# Designing a Minibinder Against a HutD Family Protein

The target is a HutD family protein from Nitrobacteraceae, and the binder is a 65-residue minibinder.

Target sequence: MQILRAANYKVMPWKNGLGSTTEIAIFPANAKLDDFDWRVSMAQVTSDGPFSSFPGIDRTLLVIDGAGIDLNVHGSASVRIDRSTIHSFPGDQQTSATLIDGSITDLNVMSRRGIVSQHVRRINVMKRQDFIVSAQAFLFVEHGTATVRSASTVDSLSAHDALLVEQGSAPVAIESDATAHVVIIEFGR
Starting binder sequence: MTEEEKEEIVARLKEIQAKFKEVAEDENNEEELQKLLREKAAIEKELRENADKYDSDFLYSLLRS

Here is the predicted structure of the unmutated complex.
Amino acid sequence: MQILRAANYKVMPWKNGLGSTTEIAIFPANAKLDDFDWRVSMAQVTSDGPFSSFPGIDRTLLVIDGAGIDLNVHGSASVRIDRSTIHSFPGDQQTSATLIDGSITDLNVMSRRGIVSQHVRRINVMKRQDFIVSAQAFLFVEHGTATVRSASTVDSLSAHDALLVEQGSAPVAIESDATAHVVIIEFGR
Amino acid sequence: MTEEEKEEIVARLKEIQAKFKEVAEDENNEEELQKLLREKAAIEKELRENADKYDSDFLYSLLRS
Repeated sequence: MQILRAANYKVMPWKNGLGSTTEIAIFPANAKLDDFDWRVSMAQVTSDGPFSSFPGIDRTLLVIDGAGIDLNVHGSASVRIDRSTIHSFPGDQQTSATLIDGSITDLNVMSRRGIVSQHVRRINVMKRQDFIVSAQAFLFVEHGTATVRSASTVDSLSAHDALLVEQGSAPVAIESDATAHVVIIEFGR
Repeated sequence: MTEEEKEEIVARLKEIQAKFKEVAEDENNEEELQKLLREKAAIEKELRENADKYDSDFLYSLLRS
């Protein structure tokens, strides 16, 4: 299992001054913007605005801090995304957002349509959750602290730290002395 | 890519962002809004298709990703 530390993420401020993107993971590791299979990022967003279009990419969006957004995808009804919402949409549709109340941080999951599928869920870990690794999986600590254990490996994850596990890995035990909020992303082929 | 070419791209995207704020508040501007977003998508498509010619930091600074 591969531990990703929030302290090591690259934060890239936008040229327009209205936010920033933090890249958490990209797969394969040497992939570029035009040939990745999947990508996980955070964004700090301070203004209403259009999203960037990513041809052939499916997106899932979560709000992890702030009041949320109203998302407008062309050809669809507007969708409100708050801290309880997980919303998937085509990343190559024309999309914009308006802030409900103040700045937000979002978690963004991208996958190449027809190559990689994604399934995104949240869990609340109050003591222990066991996770069977049936596909390549990405575990992101949204809030709190968790201990992760797989085979003989044990490590601690703080907020915004992550864990990448490959298909067929030993089961992962996720443990917390207090409630930890964890986003689980499974990438299917 | 020259610094002048980078500055032109940044200026155009900032202009699109500013126009978005003007046109998005009026429901009667839906066609203008969609034209604006199509122009943005075309610029971004060209940037990604030519990513080997650009600094990756520059590309990420232009894309809400």

The structures here are computed, and every outcome comes from predicted interface scores, not from measured affinity.

## Design 1: R64I

Problem: Residue 64 of the binder lies in the loop near its C-terminus. The substitution R64I trades a long, charged side chain for a compact, greasy one. Does the design improve on the start?

Solution: It is a predicted loss, and R64 stays. R64 lies against the target's W14, V45 and F51, while its backbone hydrogen-bonds to S52. I64 keeps W14, F51 and the backbone link but loses V45. Nearby, the binder's K40 loses a hydrogen bond to the backbone of F51, and S65 loses its bonds to R39. Those lost polar contacts probably outweigh what isoleucine offers.

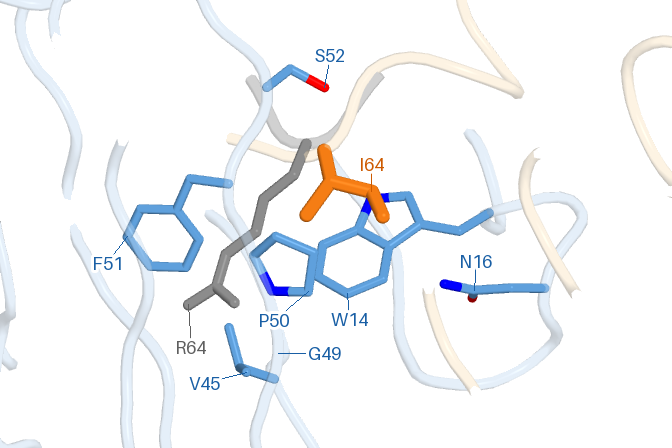
R64I, with the old side chain in gray, the new one in orange and target residues including W14, F51 and S52 in blue. Only one of the repeated predictions is pictured each time, with dashes for its possible hydrogen bonds; a bond that most other predictions lack is treated as absent in the text.

## Design 2: Y60I

Problem: Y60 sits on the binder's third helix. Y60I removes both an aromatic ring and a hydroxyl group. What does the score do?

Solution: It stays about level with the running best, so Y60 is kept. Tyrosine touches the target's M12, L33 and R39 and hydrogen-bonds to E23. Isoleucine gives up that bond along with L33 and R39, but holds M12 and adds T21. The likely reason for the tie is that a nonpolar side chain still suits M12, offsetting the lost polar contact.

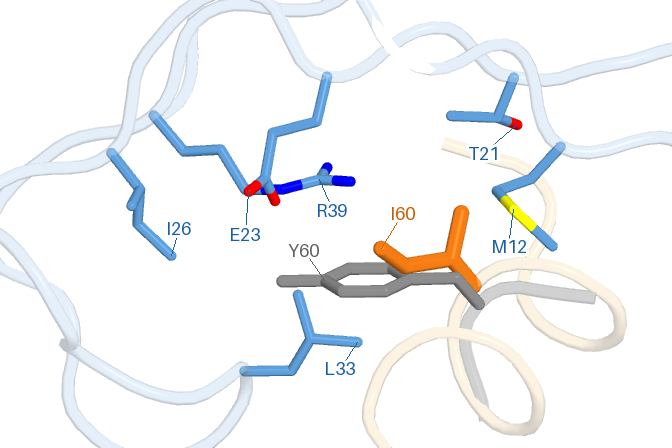
Y60I, shown with target residues including M12, T21, E23 and L33.

## Design 3: F20T + S61Q

Problem: Two helical positions change together. F20T, on helix 1, swaps a large aromatic for a small polar residue; S61Q, on helix 3, lengthens a polar side chain. Where does the pair land?

Solution: Far below the running best, and neither substitution is kept. F20 covers the target's D48, G49, P50 and S96, while S61 pairs backbone to backbone with K15. The model of the variant is too uncertain to say what replaces these contacts. Threonine is probably too small to fill phenylalanine's place, but the share of the loss due to S61Q is unknown.

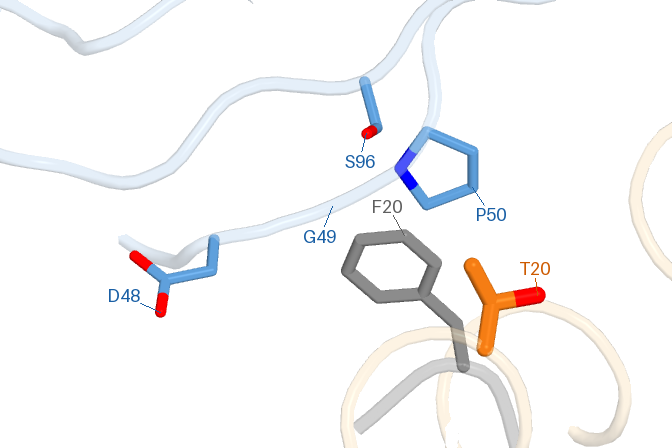
F20T, laid onto the earlier design's pose, beside the target's D48, G49, P50 and S96.

## Design 4: N29G + R64I + S65Q

Problem: R64I returns, now with S65Q beside it at the C-terminus and N29G in a distant loop. Does the company matter?

Solution: It does: this is a predicted gain, and all three substitutions are carried forward. N29 has no steady contact with the target before or after. I64 keeps W14 and its backbone pairing with S52. S65 had bonded to R39, S41 and N108 and touched F54; Q65 instead reaches W14, A43 and F51, with backbone bonds to S52 and R59. Glutamine's greater length plausibly helps it cover more of the target. R64I alone scores below the start, so it doesn't explain the gain by itself, but the trio is not separated further.

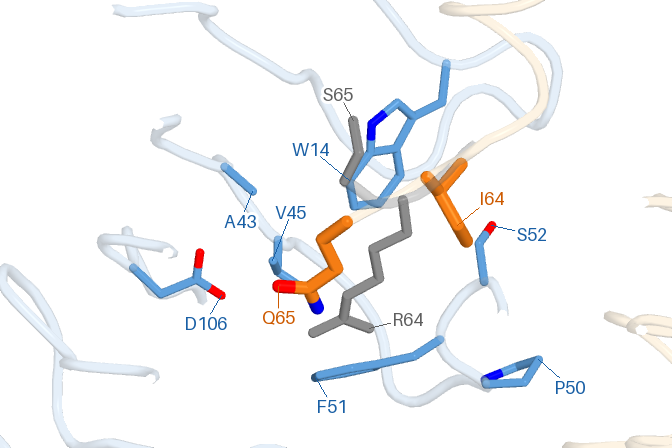
S65Q and R64I, with target residues including W14, A43, F51 and S52.

## Design 5: K40F + I64R

Problem: K40F puts an aromatic ring in place of a charged chain on helix 2, and I64R restores the original arginine in the loop. Is this better than the running best?

Solution: No, the pair is a predicted loss, and K40 and I64 remain. K40 rests on the target's P50 and hydrogen-bonds to S52 and the backbone of F51. F40 touches all three residues but makes none of those bonds. R64 gains a bond to the backbone of S47, while the binder's Q34 loses H74. The lost lysine bonds may cost more than the ring returns, though I64R could share the blame.

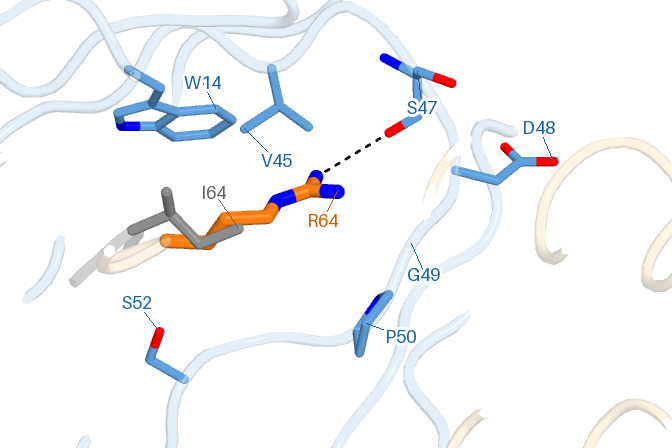
I64R, with target residues including W14, S47, G49 and S52.

## Design 6: E44V

Problem: E44 is on helix 2. What happens when E44V replaces its acidic side chain with a small nonpolar one?

Solution: The score falls far below the running best, and E44 stays. Glutamate hydrogen-bonds to the target's S52 and to the backbone of S53. The valine variant has no reliably modelled interface to compare. Still, valine's side chain cannot form hydrogen bonds, which is a likely reason for so large a drop from one substitution.

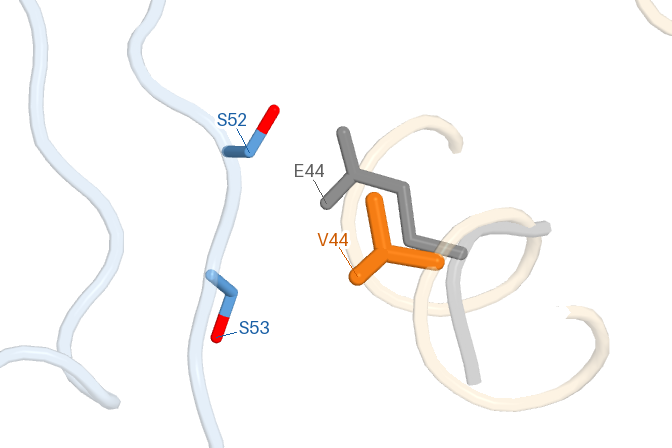
E44V, beside the target's S52 and S53.

## Design 7: R38K

Problem: R38K, on helix 2, exchanges one positively charged side chain for another. Is the difference enough to register?

Solution: Hardly: the score is about level, and R38 is kept. Arginine and lysine each make only marginal contact with the target's Q94. With the charge unchanged and so little contact at stake, a tie is unsurprising.

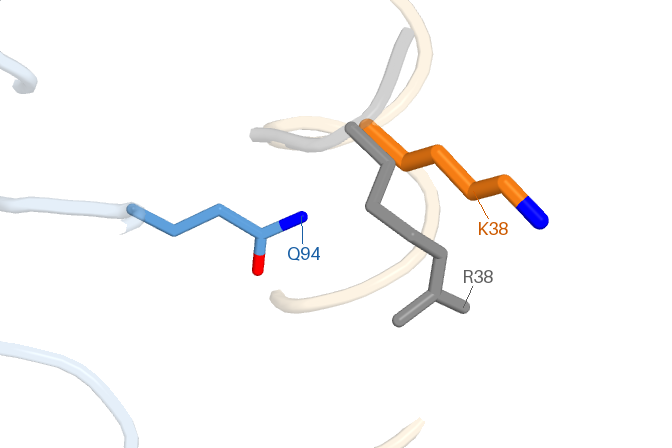
R38K, beside the target's Q94.

## Design 8: L63M

Problem: L63 is in the C-terminal loop. L63M keeps the side chain nonpolar but makes it more flexible. Which scores higher?

Solution: Neither, to any meaningful degree, so L63 stays. Leucine touches the target's L33; methionine touches L33, S52 and F54. The added contacts bring no predicted gain, perhaps because the two side chains are so alike in size and polarity.

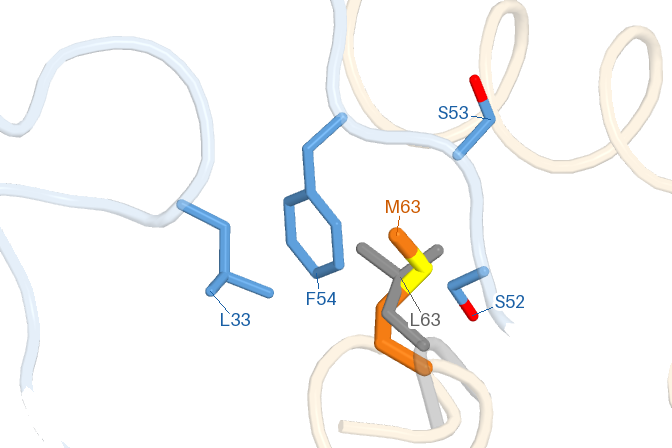
L63M, with the target's L33, S52, S53 and F54.

## Design 9: M1A + R38D

Problem: Position 38 changes again, this time with its charge reversed by R38D. M1A trims the binder's first residue. What do they do together?

Solution: They give a predicted gain, and both are carried forward. M1 has no steady target contact, and neither does A1. D38 hydrogen-bonds to Q94, which R38 only grazed. The binder's Q34 also shifts its hydrogen bond from H74 to Q94. Aspartate's short polar side chain seems to suit the amide of Q94, although M1A was not tested separately.

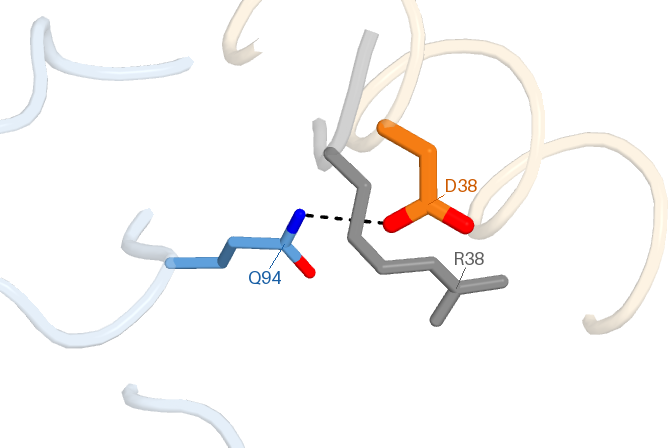
R38D, beside the target's Q94.

## Design 10: K40Q + E44M

Problem: Two neighbors on helix 2 lose their charges. K40Q remains polar, while E44M becomes largely nonpolar. Can the interface absorb both?

Solution: Apparently not: the design scores far below the running best, and both originals stay. Q40 keeps P50 and the bond to the backbone of F51 but loses the bond to S52. M44 loses its bonds to S52 and S53, leaving only a slight contact with S52. Methionine is a poor substitute for glutamate's hydrogen bonding, which probably contributes, but the two effects can't be divided.

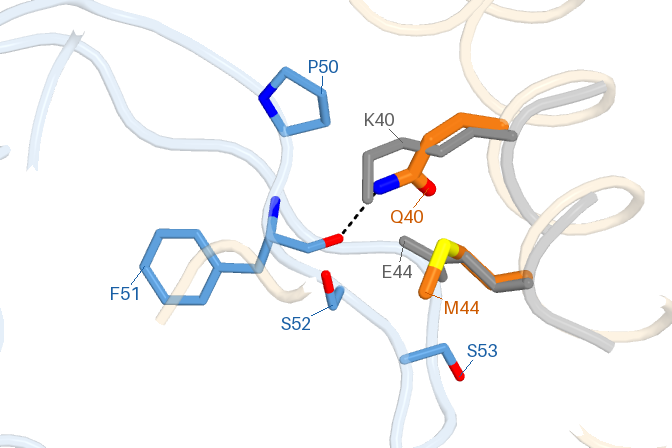
K40Q and E44M, with the target's P50, F51, S52 and S53.

## Design 11: F20Y + Q65R

Problem: F20Y adds a hydroxyl to the aromatic ring on helix 1, and Q65R adds length and positive charge in the C-terminal loop. Do the additions pay?

Solution: The result is a predicted loss, and F20 and Q65 remain. Y20 keeps G49, P50 and S96, and gains a hydrogen bond to S96 while losing D48. R65 holds W14 and F51, adds V45 and forms a salt bridge with the target's D106. Elsewhere, K40 loses its bond to S52 and R48 loses F54. The contacts do not clearly explain the lower score.

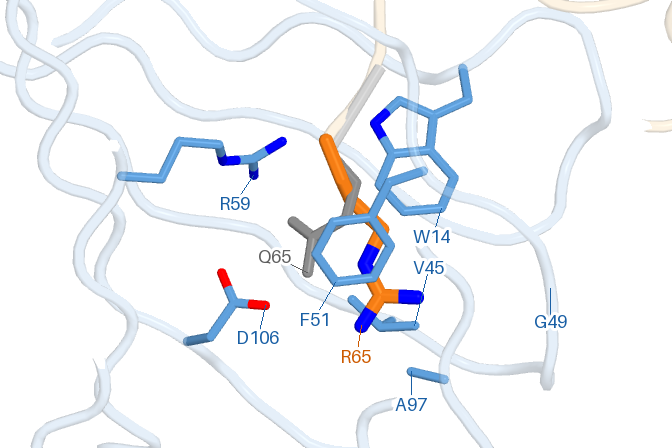
Q65R, with target residues including W14, V45, F51 and D106.

## Design 12: K21G + Q65A

Problem: Here two side chains are cut back: K21G on helix 1 and Q65A in the C-terminal loop. How much do they matter?

Solution: A great deal as a pair, since the score drops far below the running best. Neither substitution is kept. K21 hydrogen-bonds to the target's S47, and G21 has no steady contact. A65 still touches F51 but loses W14, the bond to D106 and the backbone pairing with S52. Too little side chain is left to replace those contacts, a plausible cause that doesn't say which position costs more.

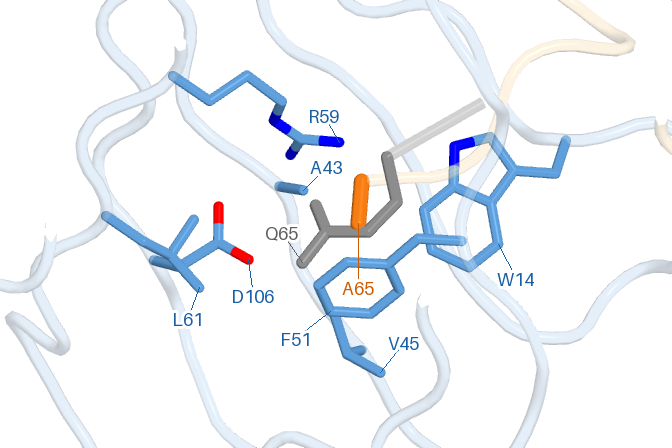
Q65A, with target residues including W14, F51, R59 and D106.

## Design 13: R48L

Problem: R48 is on helix 2. R48L gives up charge and hydrogen-bonding ability for a nonpolar side chain. Is that a good bargain?

Solution: Yes, it is a predicted gain, and L48 is carried forward. R48 hydrogen-bonds to the backbone of S53 and touches F54 and P55. L48 keeps F54 and adds L33 and D34. Leucine probably suits the nonpolar surfaces of L33 and F54 better than arginine does. Some contacts elsewhere are lost, including K40's bond to S52, while Y60 gains a bond to E23.

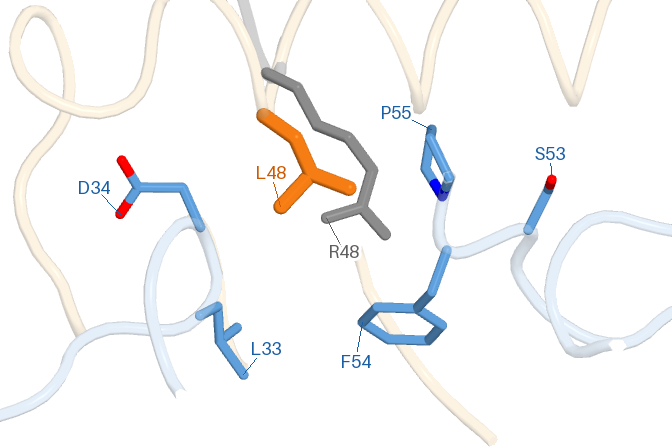
R48L, with target residues including L33, D34, S53 and F54.

## Design 14: E44R

Problem: E44 is replaced once more. E44R keeps a long, polar side chain but reverses its charge. Is polarity enough?

Solution: It isn't, by this prediction: the score is far below the running best, and E44 stays. The bonds to S52 and the backbone of S53 are again at stake, and the new model is too unsure to show what becomes of them. Since valine and arginine each fail alone, this site probably needs glutamate's negative charge as well as its polarity.

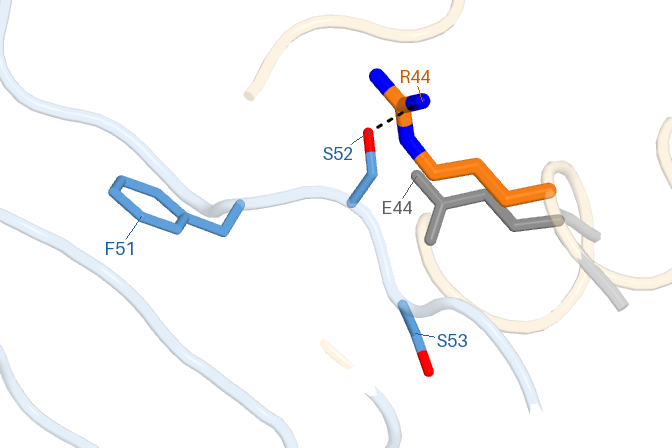
E44R, beside the target's F51, S52 and S53.

## Design 15: K40R + S56R

Problem: K40R preserves the positive charge on helix 2, while S56R introduces one on helix 3. Do they raise the score?

Solution: They lower it, a predicted loss, so K40 and S56 remain. R40 still touches P50 but loses lysine's bond to the backbone of F51. S56 had no steady contact; R56 forms a salt bridge with the target's E23 and bonds to the backbone of A31. Those additions evidently don't compensate, and the lost lysine bond may be part of the reason.

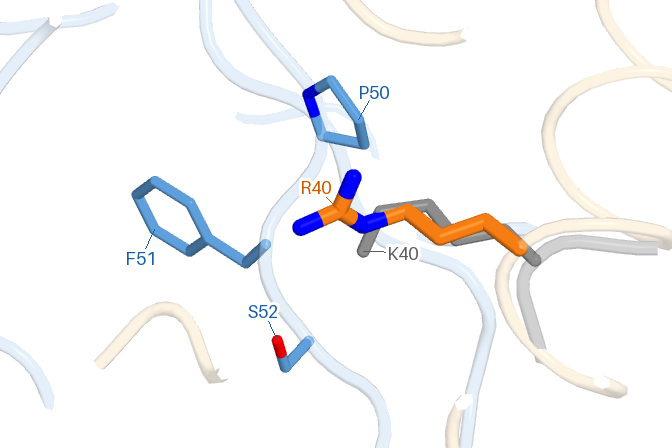
K40R, beside the target's P50, F51 and S52.

## The Overall Best

The best design is the one reached with R48L. It carries M1A, N29G, R38D, R48L, R64I and S65Q, and it scores far above the start.

Final binder sequence: ATEEEKEEIVARLKEIQAKFKEVAEDENGEEELQKLLDEKAAIEKELLENADKYDSDFLYSLLIQ

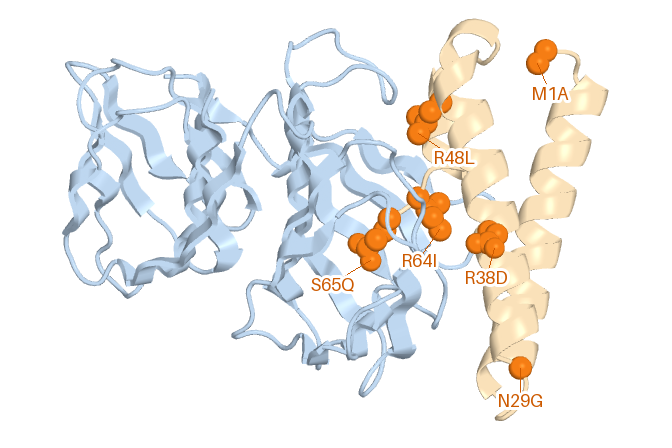
The whole final complex, with the target in pale blue, the binder in pale orange and the side chains that differ from the start as orange spheres.

## What This Target Wants from a Binder

The predictions favor a helix 2 whose polar residues are matched closely to the target. E44 is the clearest case: it bonds to S52 and S53, and every replacement tried there brings a large predicted loss, two of them as single substitutions. K40, beside P50 and F51, is also best left as lysine; phenylalanine, glutamine and arginine all appear in losing designs, though always with a second change. At 38, aspartate facing Q94 is favored, with some doubt because M1A came with it.

Nonpolar side chains suit other places. Leucine at 48, against L33 and F54, is supported by a substitution made alone. Phenylalanine at 20, over G49 and P50, outlasts threonine and tyrosine, but both were tested in pairs. Positions 60 and 63 are more forgiving: tyrosine or isoleucine serves at 60, and leucine or methionine at 63.

At the C-terminus, I64 and Q65 work together near W14, F51 and S52. Isoleucine at 64 is not favored beside the original S65, and alanine or arginine at 65 appears only in losing pairs.

What to avoid, then, is removing glutamate at 44, giving up lysine's hydrogen bonds at 40, or counting new contacts as progress in themselves. Several designs gain a bond or a salt bridge and still score below the running best.